User: A tryptophan sits in a loop at the binding site of this target, a bacterial PemK/MazF family toxin from a type II toxin-antitoxin system. How do edits to a 68-residue minibinder fare there?

Target: MVHGRGIQTLTQFEIWWADLPKPAGRRPVLLLSRSSAYSYLHKFIVAEITTTVRGIPIEVALGTREGLHKTCVVNCDNLRTIARSALVRKLGSLHPGRHPEVKRAVGYAFSWIELIGLI

Starting binder: GEEDEEEEGDYGASSAAAAAAARSREYNVDRLRDALGLEGASEDEVVIRFASRFLDDEELRRFLRLRQ

Co-folded model of the target and the binder:
Amino acid sequence: MVHGRGIQTLTQFEIWWADLPKPAGRRPVLLLSRSSAYSYLHKFIVAEITTTVRGIPIEVALGTREGLHKTCVVNCDNLRTIARSALVRKLGSLHPGRHPEVKRAVGYAFSWIELIGLI
Amino acid sequence: GEEDEEEEGDYGASSAAAAAAARSREYNVDRLRDALGLEGASEDEVVIRFASRFLDDEELRRFLRLRQ
């Protein structure tokens, strides 16, 4: 029996509690790596989530619909890679209709016209 | 366990360093380069590597077409 393999069914745009290196510590993250990558990669790209809201284009608002008890934002310019073992438990997922919001925010954060144009 | 509280931890503290409304594009690209392990890579290489890991196949093909 392969224990701890529940995270093998990870999907892009899921929201998870994760143990990040100090000083960030344990906090929610949004999975950004494409869904097909999780079956064979040990590290993947995530964006950090924070309760500090400034209302700027690189932020995407999250709340109870995403499994968070307070209004939070995804900081789409605050990307990092984490090991699969850093994931603690799933909180929810971003509704598919909102995925373009994240792609747009990433595009703004890096001034990538090509990404913004795909939306 | 039996915590009905809103969050299990405090995750607002790290954003104190983000007093600025937005970081510069160069700063964001540098952070992404580091996150992807692409030390020394050009911005173009960083962009393509990220896109290959972020976008699905159809989106990636369109993204690459727009760049060329």

Model: That is the target's W112, part of a hydrophobic patch with I45, L79, V106 and F110. All structures and binding effects here are computed, and only experiments could confirm them. Each round edits the template, the best binder so far, so edited positions are the binder's and the residues they touch are the target's.

User: Do E8→Q, A21→S and F54→V strengthen the binder's hold?

Model: No, predicted binding stays roughly level. Position 8 loses its salt bridge to target R26. In helix 2, the smaller V54 keeps target L32 and a backbone hydrogen bond to Q12 but no longer reaches K103 or L115.

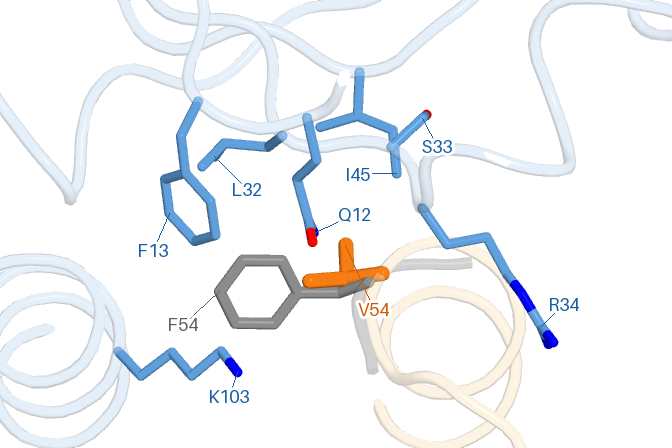
F54→V near target Q12, L32 and K103, with the old side chain gray, the new orange and the target blue. The close-ups each come from a single predicted structure, whose polar contacts are dashed; the text follows the consensus of the predictions, so the two can differ.

User: Is the E5→A, A18→E, L32→M variant a weaker or stronger partner?

Model: Apparently neither, as modelled. In helix 1, M32 retains target L79 and F110 but loses W112, while E18 approaches the like-charged E48. The template stays.

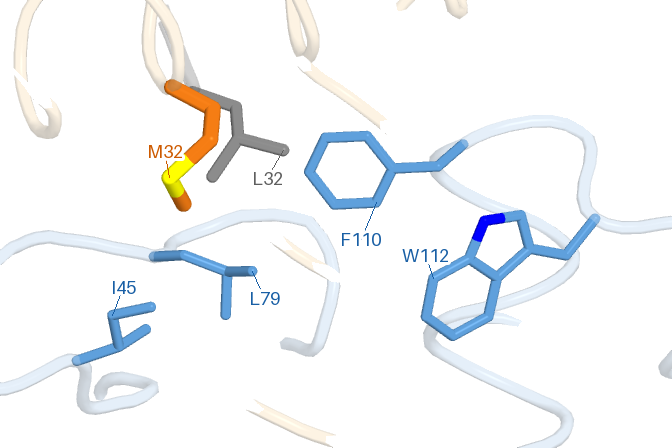
Binder L32→M near target L79, F110 and W112.

User: What is your verdict on D57→N with R67→N?

Model: A predicted hindrance. Helix 3 gives up two salt bridges: N57 only hydrogen-bonds to target R34, and N67 hardly reaches E114. The binder also shifts. Lost charge pairing is a plausible cause.

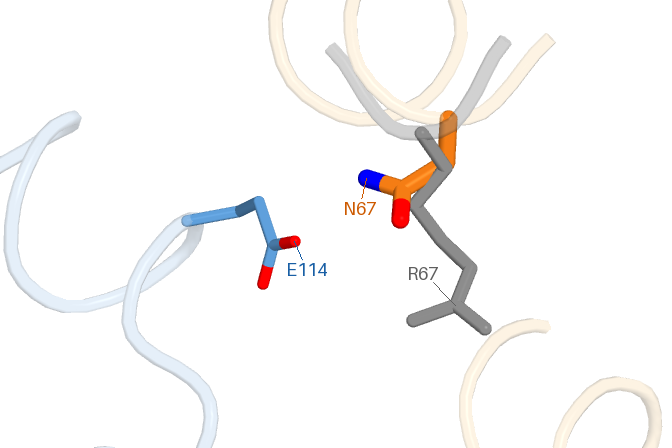
R67→N beside target E114.

User: Does V47→A tighten binding?

Model: Yes, in the prediction, and it enters the template. Both side chains rest against target W112 from helix 2. Alanine may fit the bulky ring more comfortably, but the contacts don't explain the gain, since some packing elsewhere disappears.

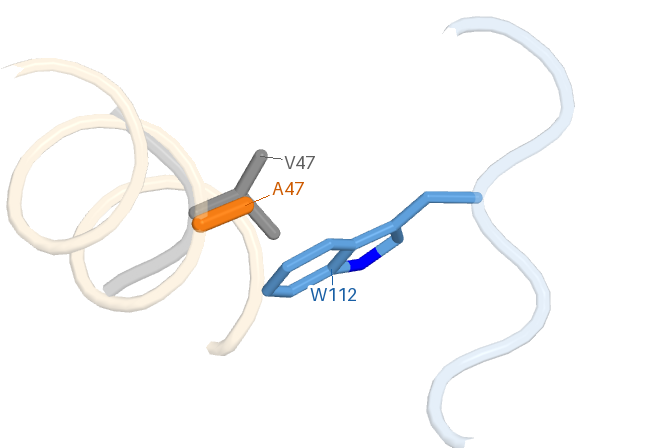
V47→A beside target W112.

User: Do F50→W, D56→N and R67→N make a weaker or stronger partner?

Model: Much weaker, the prediction says. W50 keeps the helix 2 phenylalanine's contacts with target I45, L79, V106 and W112 and adds L32. N56 remains marginal, and N67 loses E114. Crowding by the larger ring could compound the lost salt bridge.

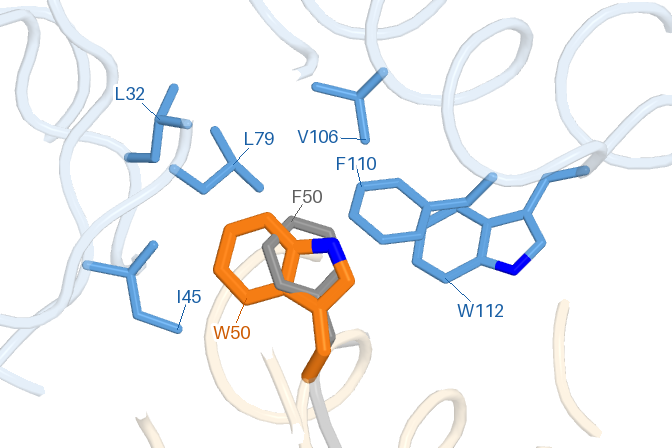
F50→W among target L32, I45, L79, V106 and W112.

User: Is R67→E a help or a hindrance?

Model: A computed hindrance. Arginine lies against target E114 and forms a salt bridge, whereas glutamate brings like charges together. This lone edit, consistent with both asparagine variants, suggests that a positive charge suits position 67.

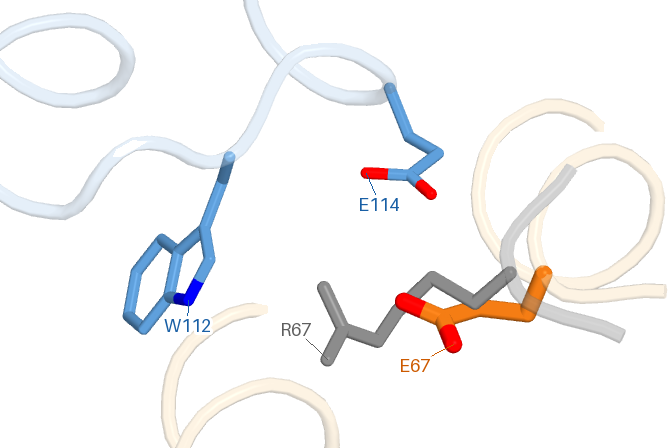
R67→E near target W112 and E114.

User: Does E7→I improve the grip?

Model: No, modelled binding hardly moves. This loop position goes from no lasting contact to touching target L91, while nearby hydrogen bonds rearrange. The edit is not kept.

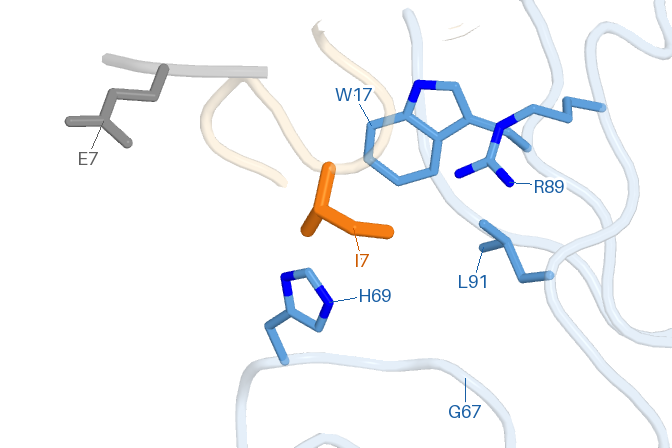
E7→I near target W17 and L91, with the old binder overlaid on the new pose.

User: Is the D4→E, N28→R, R53→Q variant weaker or stronger?

Model: Neither, by prediction. In helix 1, R28 preserves the hydrogen bond to target A109's backbone and adds a salt bridge to D77, but binder R31 now nears the like-charged R80. Q53 keeps the contacts with R34 and I45, and position 4 stays uninvolved.

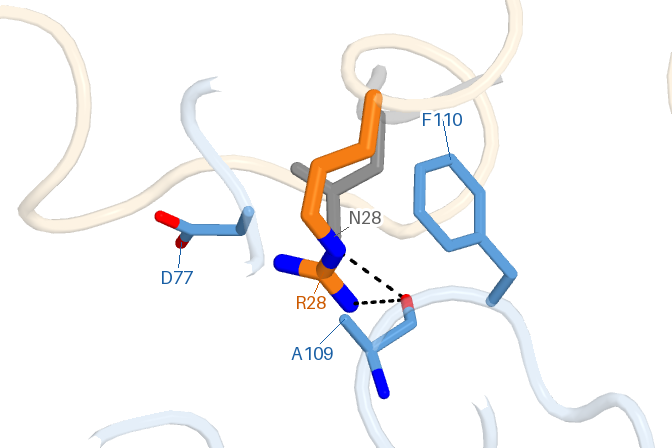
N28→R near target D77, A109 and F110.

User: How do you judge V29→L with A35→E?

Model: A predicted help, and both join the template. In helix 1, L29 only grazes target F110 and W112. E35 keeps alanine's contacts with R80 and T81 and adds hydrogen bonds to T81's backbone and side chain. A carboxylate suits those donors, though neither edit is tested alone.

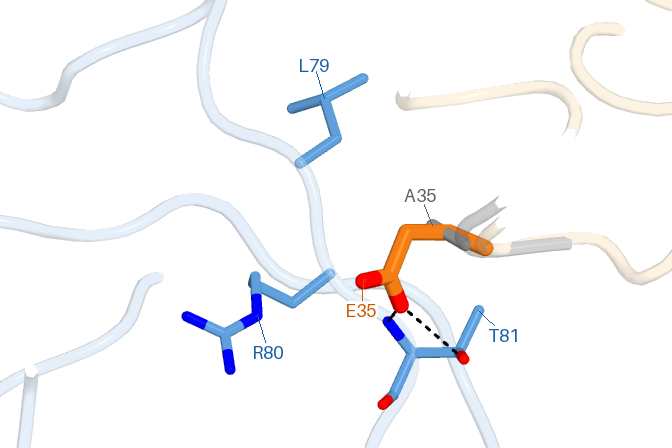
A35→E near target L79, R80 and T81.

User: Does E7→I strengthen this template's hold?

Model: No, computed binding is about the same. Glutamate brushes target K70, whereas isoleucine settles against L68. Finding a different partner this time suggests a loosely placed loop.

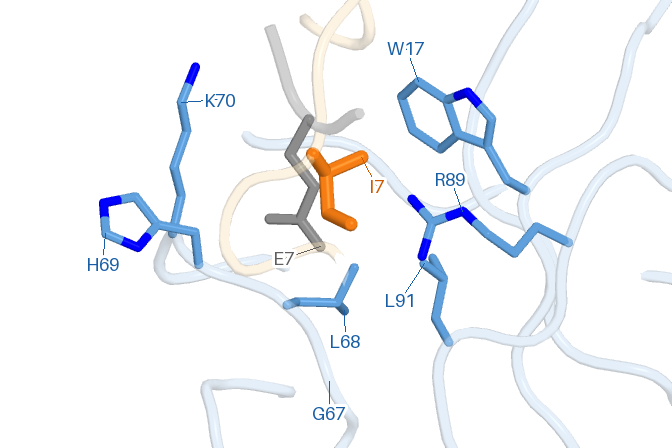
E7→I near target L68, K70 and L91.

User: Is the A21→R, R25→I, R53→K variant a weaker or stronger partner?

Model: Stronger, as modelled, and all three carry forward. In helix 1, R21 reaches target Y108, lying against it and hydrogen-bonding. I25 loses a hydrogen bond but still covers F110 and S111, and K53 keeps R34 and I45. The pose shifts, drawing binder L32 onto W112 and pulling Y11 away, so credit is hard to assign.

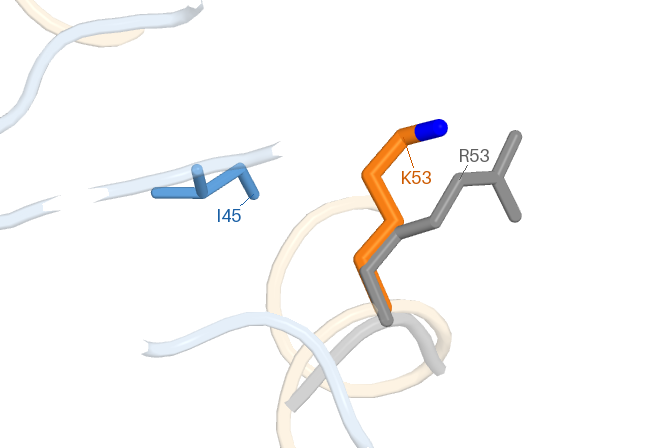
R53→K beside target I45.

User: Does Y11→K help or hinder?

Model: Neither, in the prediction. Tyrosine has no stable target contact in this pose, and lysine finds none, so there seems little to lose or gain.

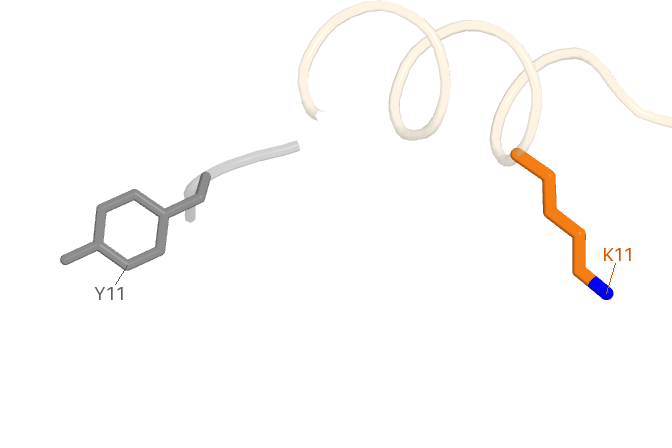
Y11→K, with the old binder overlaid on the new pose and no target residue close enough to draw.

User: Do R21→S, R31→N and K53→Q strengthen binding?

Model: No, predicted binding weakens. S21 loses target Y108, and N31 in helix 1 trades N78 for a hydrogen bond to L79's backbone. Q53 keeps lysine's contacts. The binder moves and its L32 leaves W112, so the arginines' reach may help steady the pose.

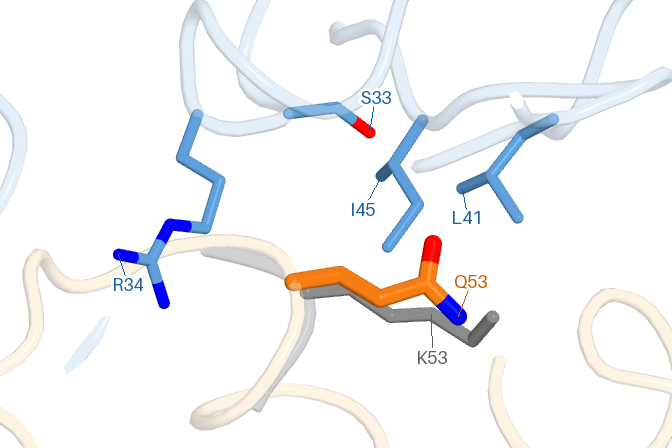
K53→Q near target S33, R34 and I45.

User: Do N28→M and S52→W give a weaker or stronger partner?

Model: Far weaker, as computed. M28 touches target D77 and F110, but its side chain cannot donate the hydrogen bond to A109 that asparagine and arginine make. W52 adds bulk to helix 2 while only skimming R34. The pose shifts, and either edit could be responsible.

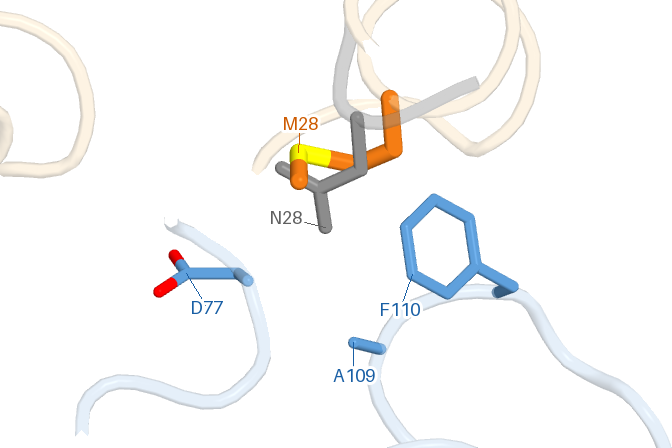
N28→M near target D77, A109 and F110.

User: What is the verdict on F63→H?

Model: A large predicted hindrance. Both rings lie against target E114 and L115 from helix 3, so the contacts say little, although binder R31 also loses its packing against N78. Smaller, more polar histidine probably suits this hydrophobic spot poorly.

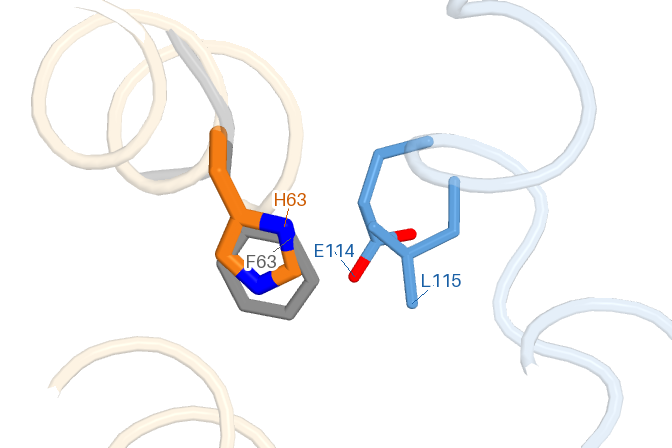
F63→H beside target E114 and L115.

User: Do R21→S, R31→H and E35→R firm up the hold?

Model: No, modelled binding drops. Target Y108 is lost again, H31 gives up the hydrogen bond to N78, and R35 puts positive charge beside R80. The binder shifts, and any of these changes might contribute.

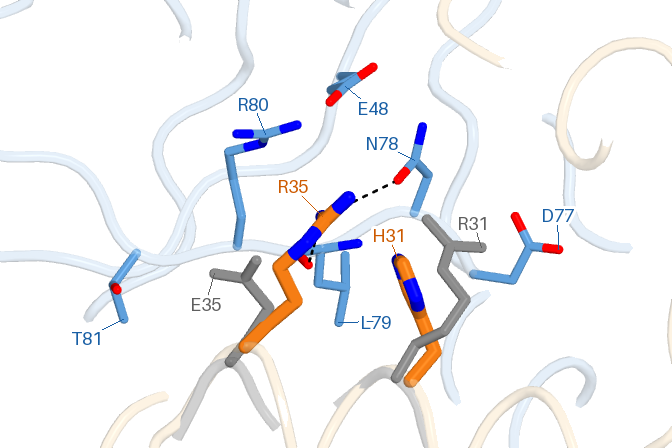
E35→R and R31→H near target N78, L79, R80 and T81.

User: Is the F50→G, K53→Q, E59→R variant weaker or stronger?

Model: Much weaker, by prediction. Without a side chain, G50 all but vacates the hydrophobic patch, and glycine tends to destabilize helices. R59 in helix 3 loses the salt bridge to target K103. Q53 adds a hydrogen bond to S33, apparently too little to compensate.

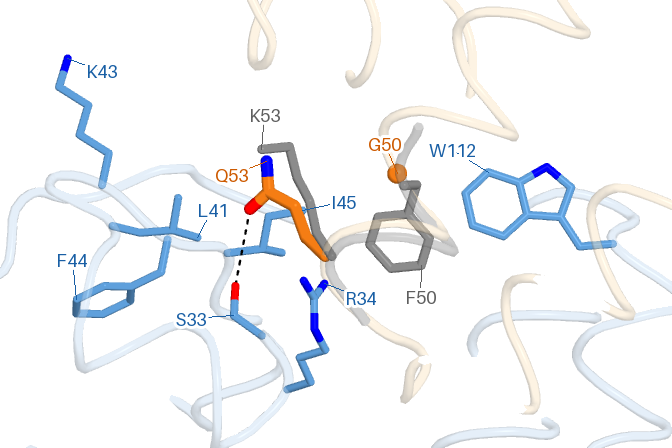
K53→Q and F50→G near target S33, R34, I45 and W112.

User: Are F50→L and E59→D a help or a hindrance?

Model: A severe hindrance, as modelled. D59 preserves the salt bridge to target K103, while L50 touches F110 and W112 but loses I45, L79 and V106. That points toward leucine underfilling the patch.

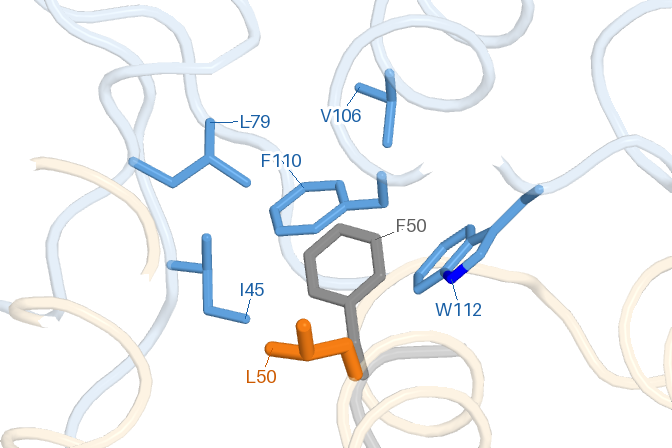
F50→L among target I45, L79, V106, F110 and W112.

User: Do N28→T, E35→A and F50→L strengthen binding?

Model: No, predicted binding falls sharply. T28 loses the hydrogen bond to target A109, A35 retains only its backbone bond to T81, and L50 misses I45 and V106. Polar anchoring and hydrophobic packing erode together, so their shares are unclear.

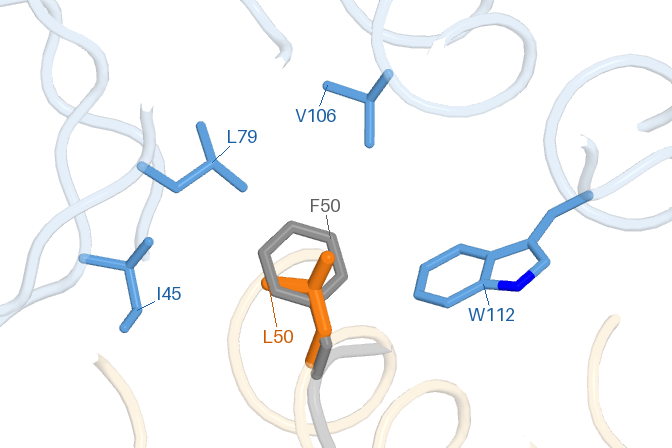
F50→L near target I45, L79, V106 and W112.

User: Which design comes out best?

Model: The round 11 template, carrying A21→R, R25→I, V29→L, A35→E, V47→A and R53→K. It is predicted to bind far better than the start, with a confidently modelled interface.

Final binder: GEEDEEEEGDYGASSAAAAARARSIEYNLDRLRDELGLEGASEDEVAIRFASKFLDDEELRRFLRLRQ

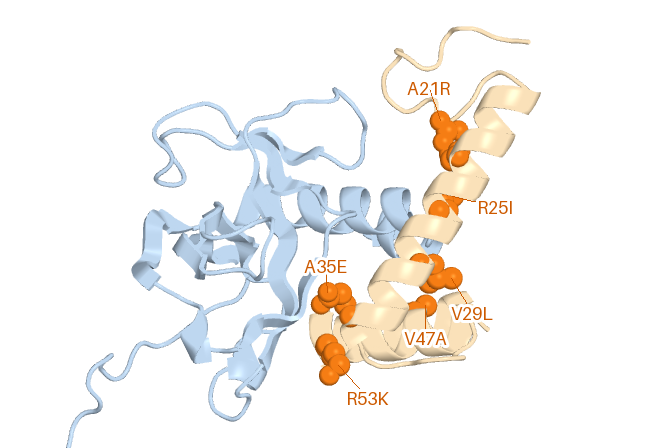
The final complex, with the target pale blue, the binder pale orange and changed side chains as orange spheres.

User: So what does this target want from a binder?

Model: The predictions favor a closely fitted hydrophobic center. Binder F50 spans target I45, L79, V106 and W112, flanked by binder L32, L36 and a small alanine at 47. Every variant replacing F50 fares far worse, though each carries other edits. Position 63 prefers phenylalanine to histidine against target L115.

Around that center, they favor complementary charges: binder R67 facing E114, D57 facing R34 and E59 facing K103, with the clearest evidence at 67. Helix 1 appears to want a hydrogen-bond donor at 28 for target A109, long arginines at 21 and 31 for Y108 and N78, and glutamate at 35 for T81.

They argue against resizing F50, making position 63 polar, or placing acid at 67 and perhaps base at 35. Edits to the binder's N-terminal loop bring no predicted gain.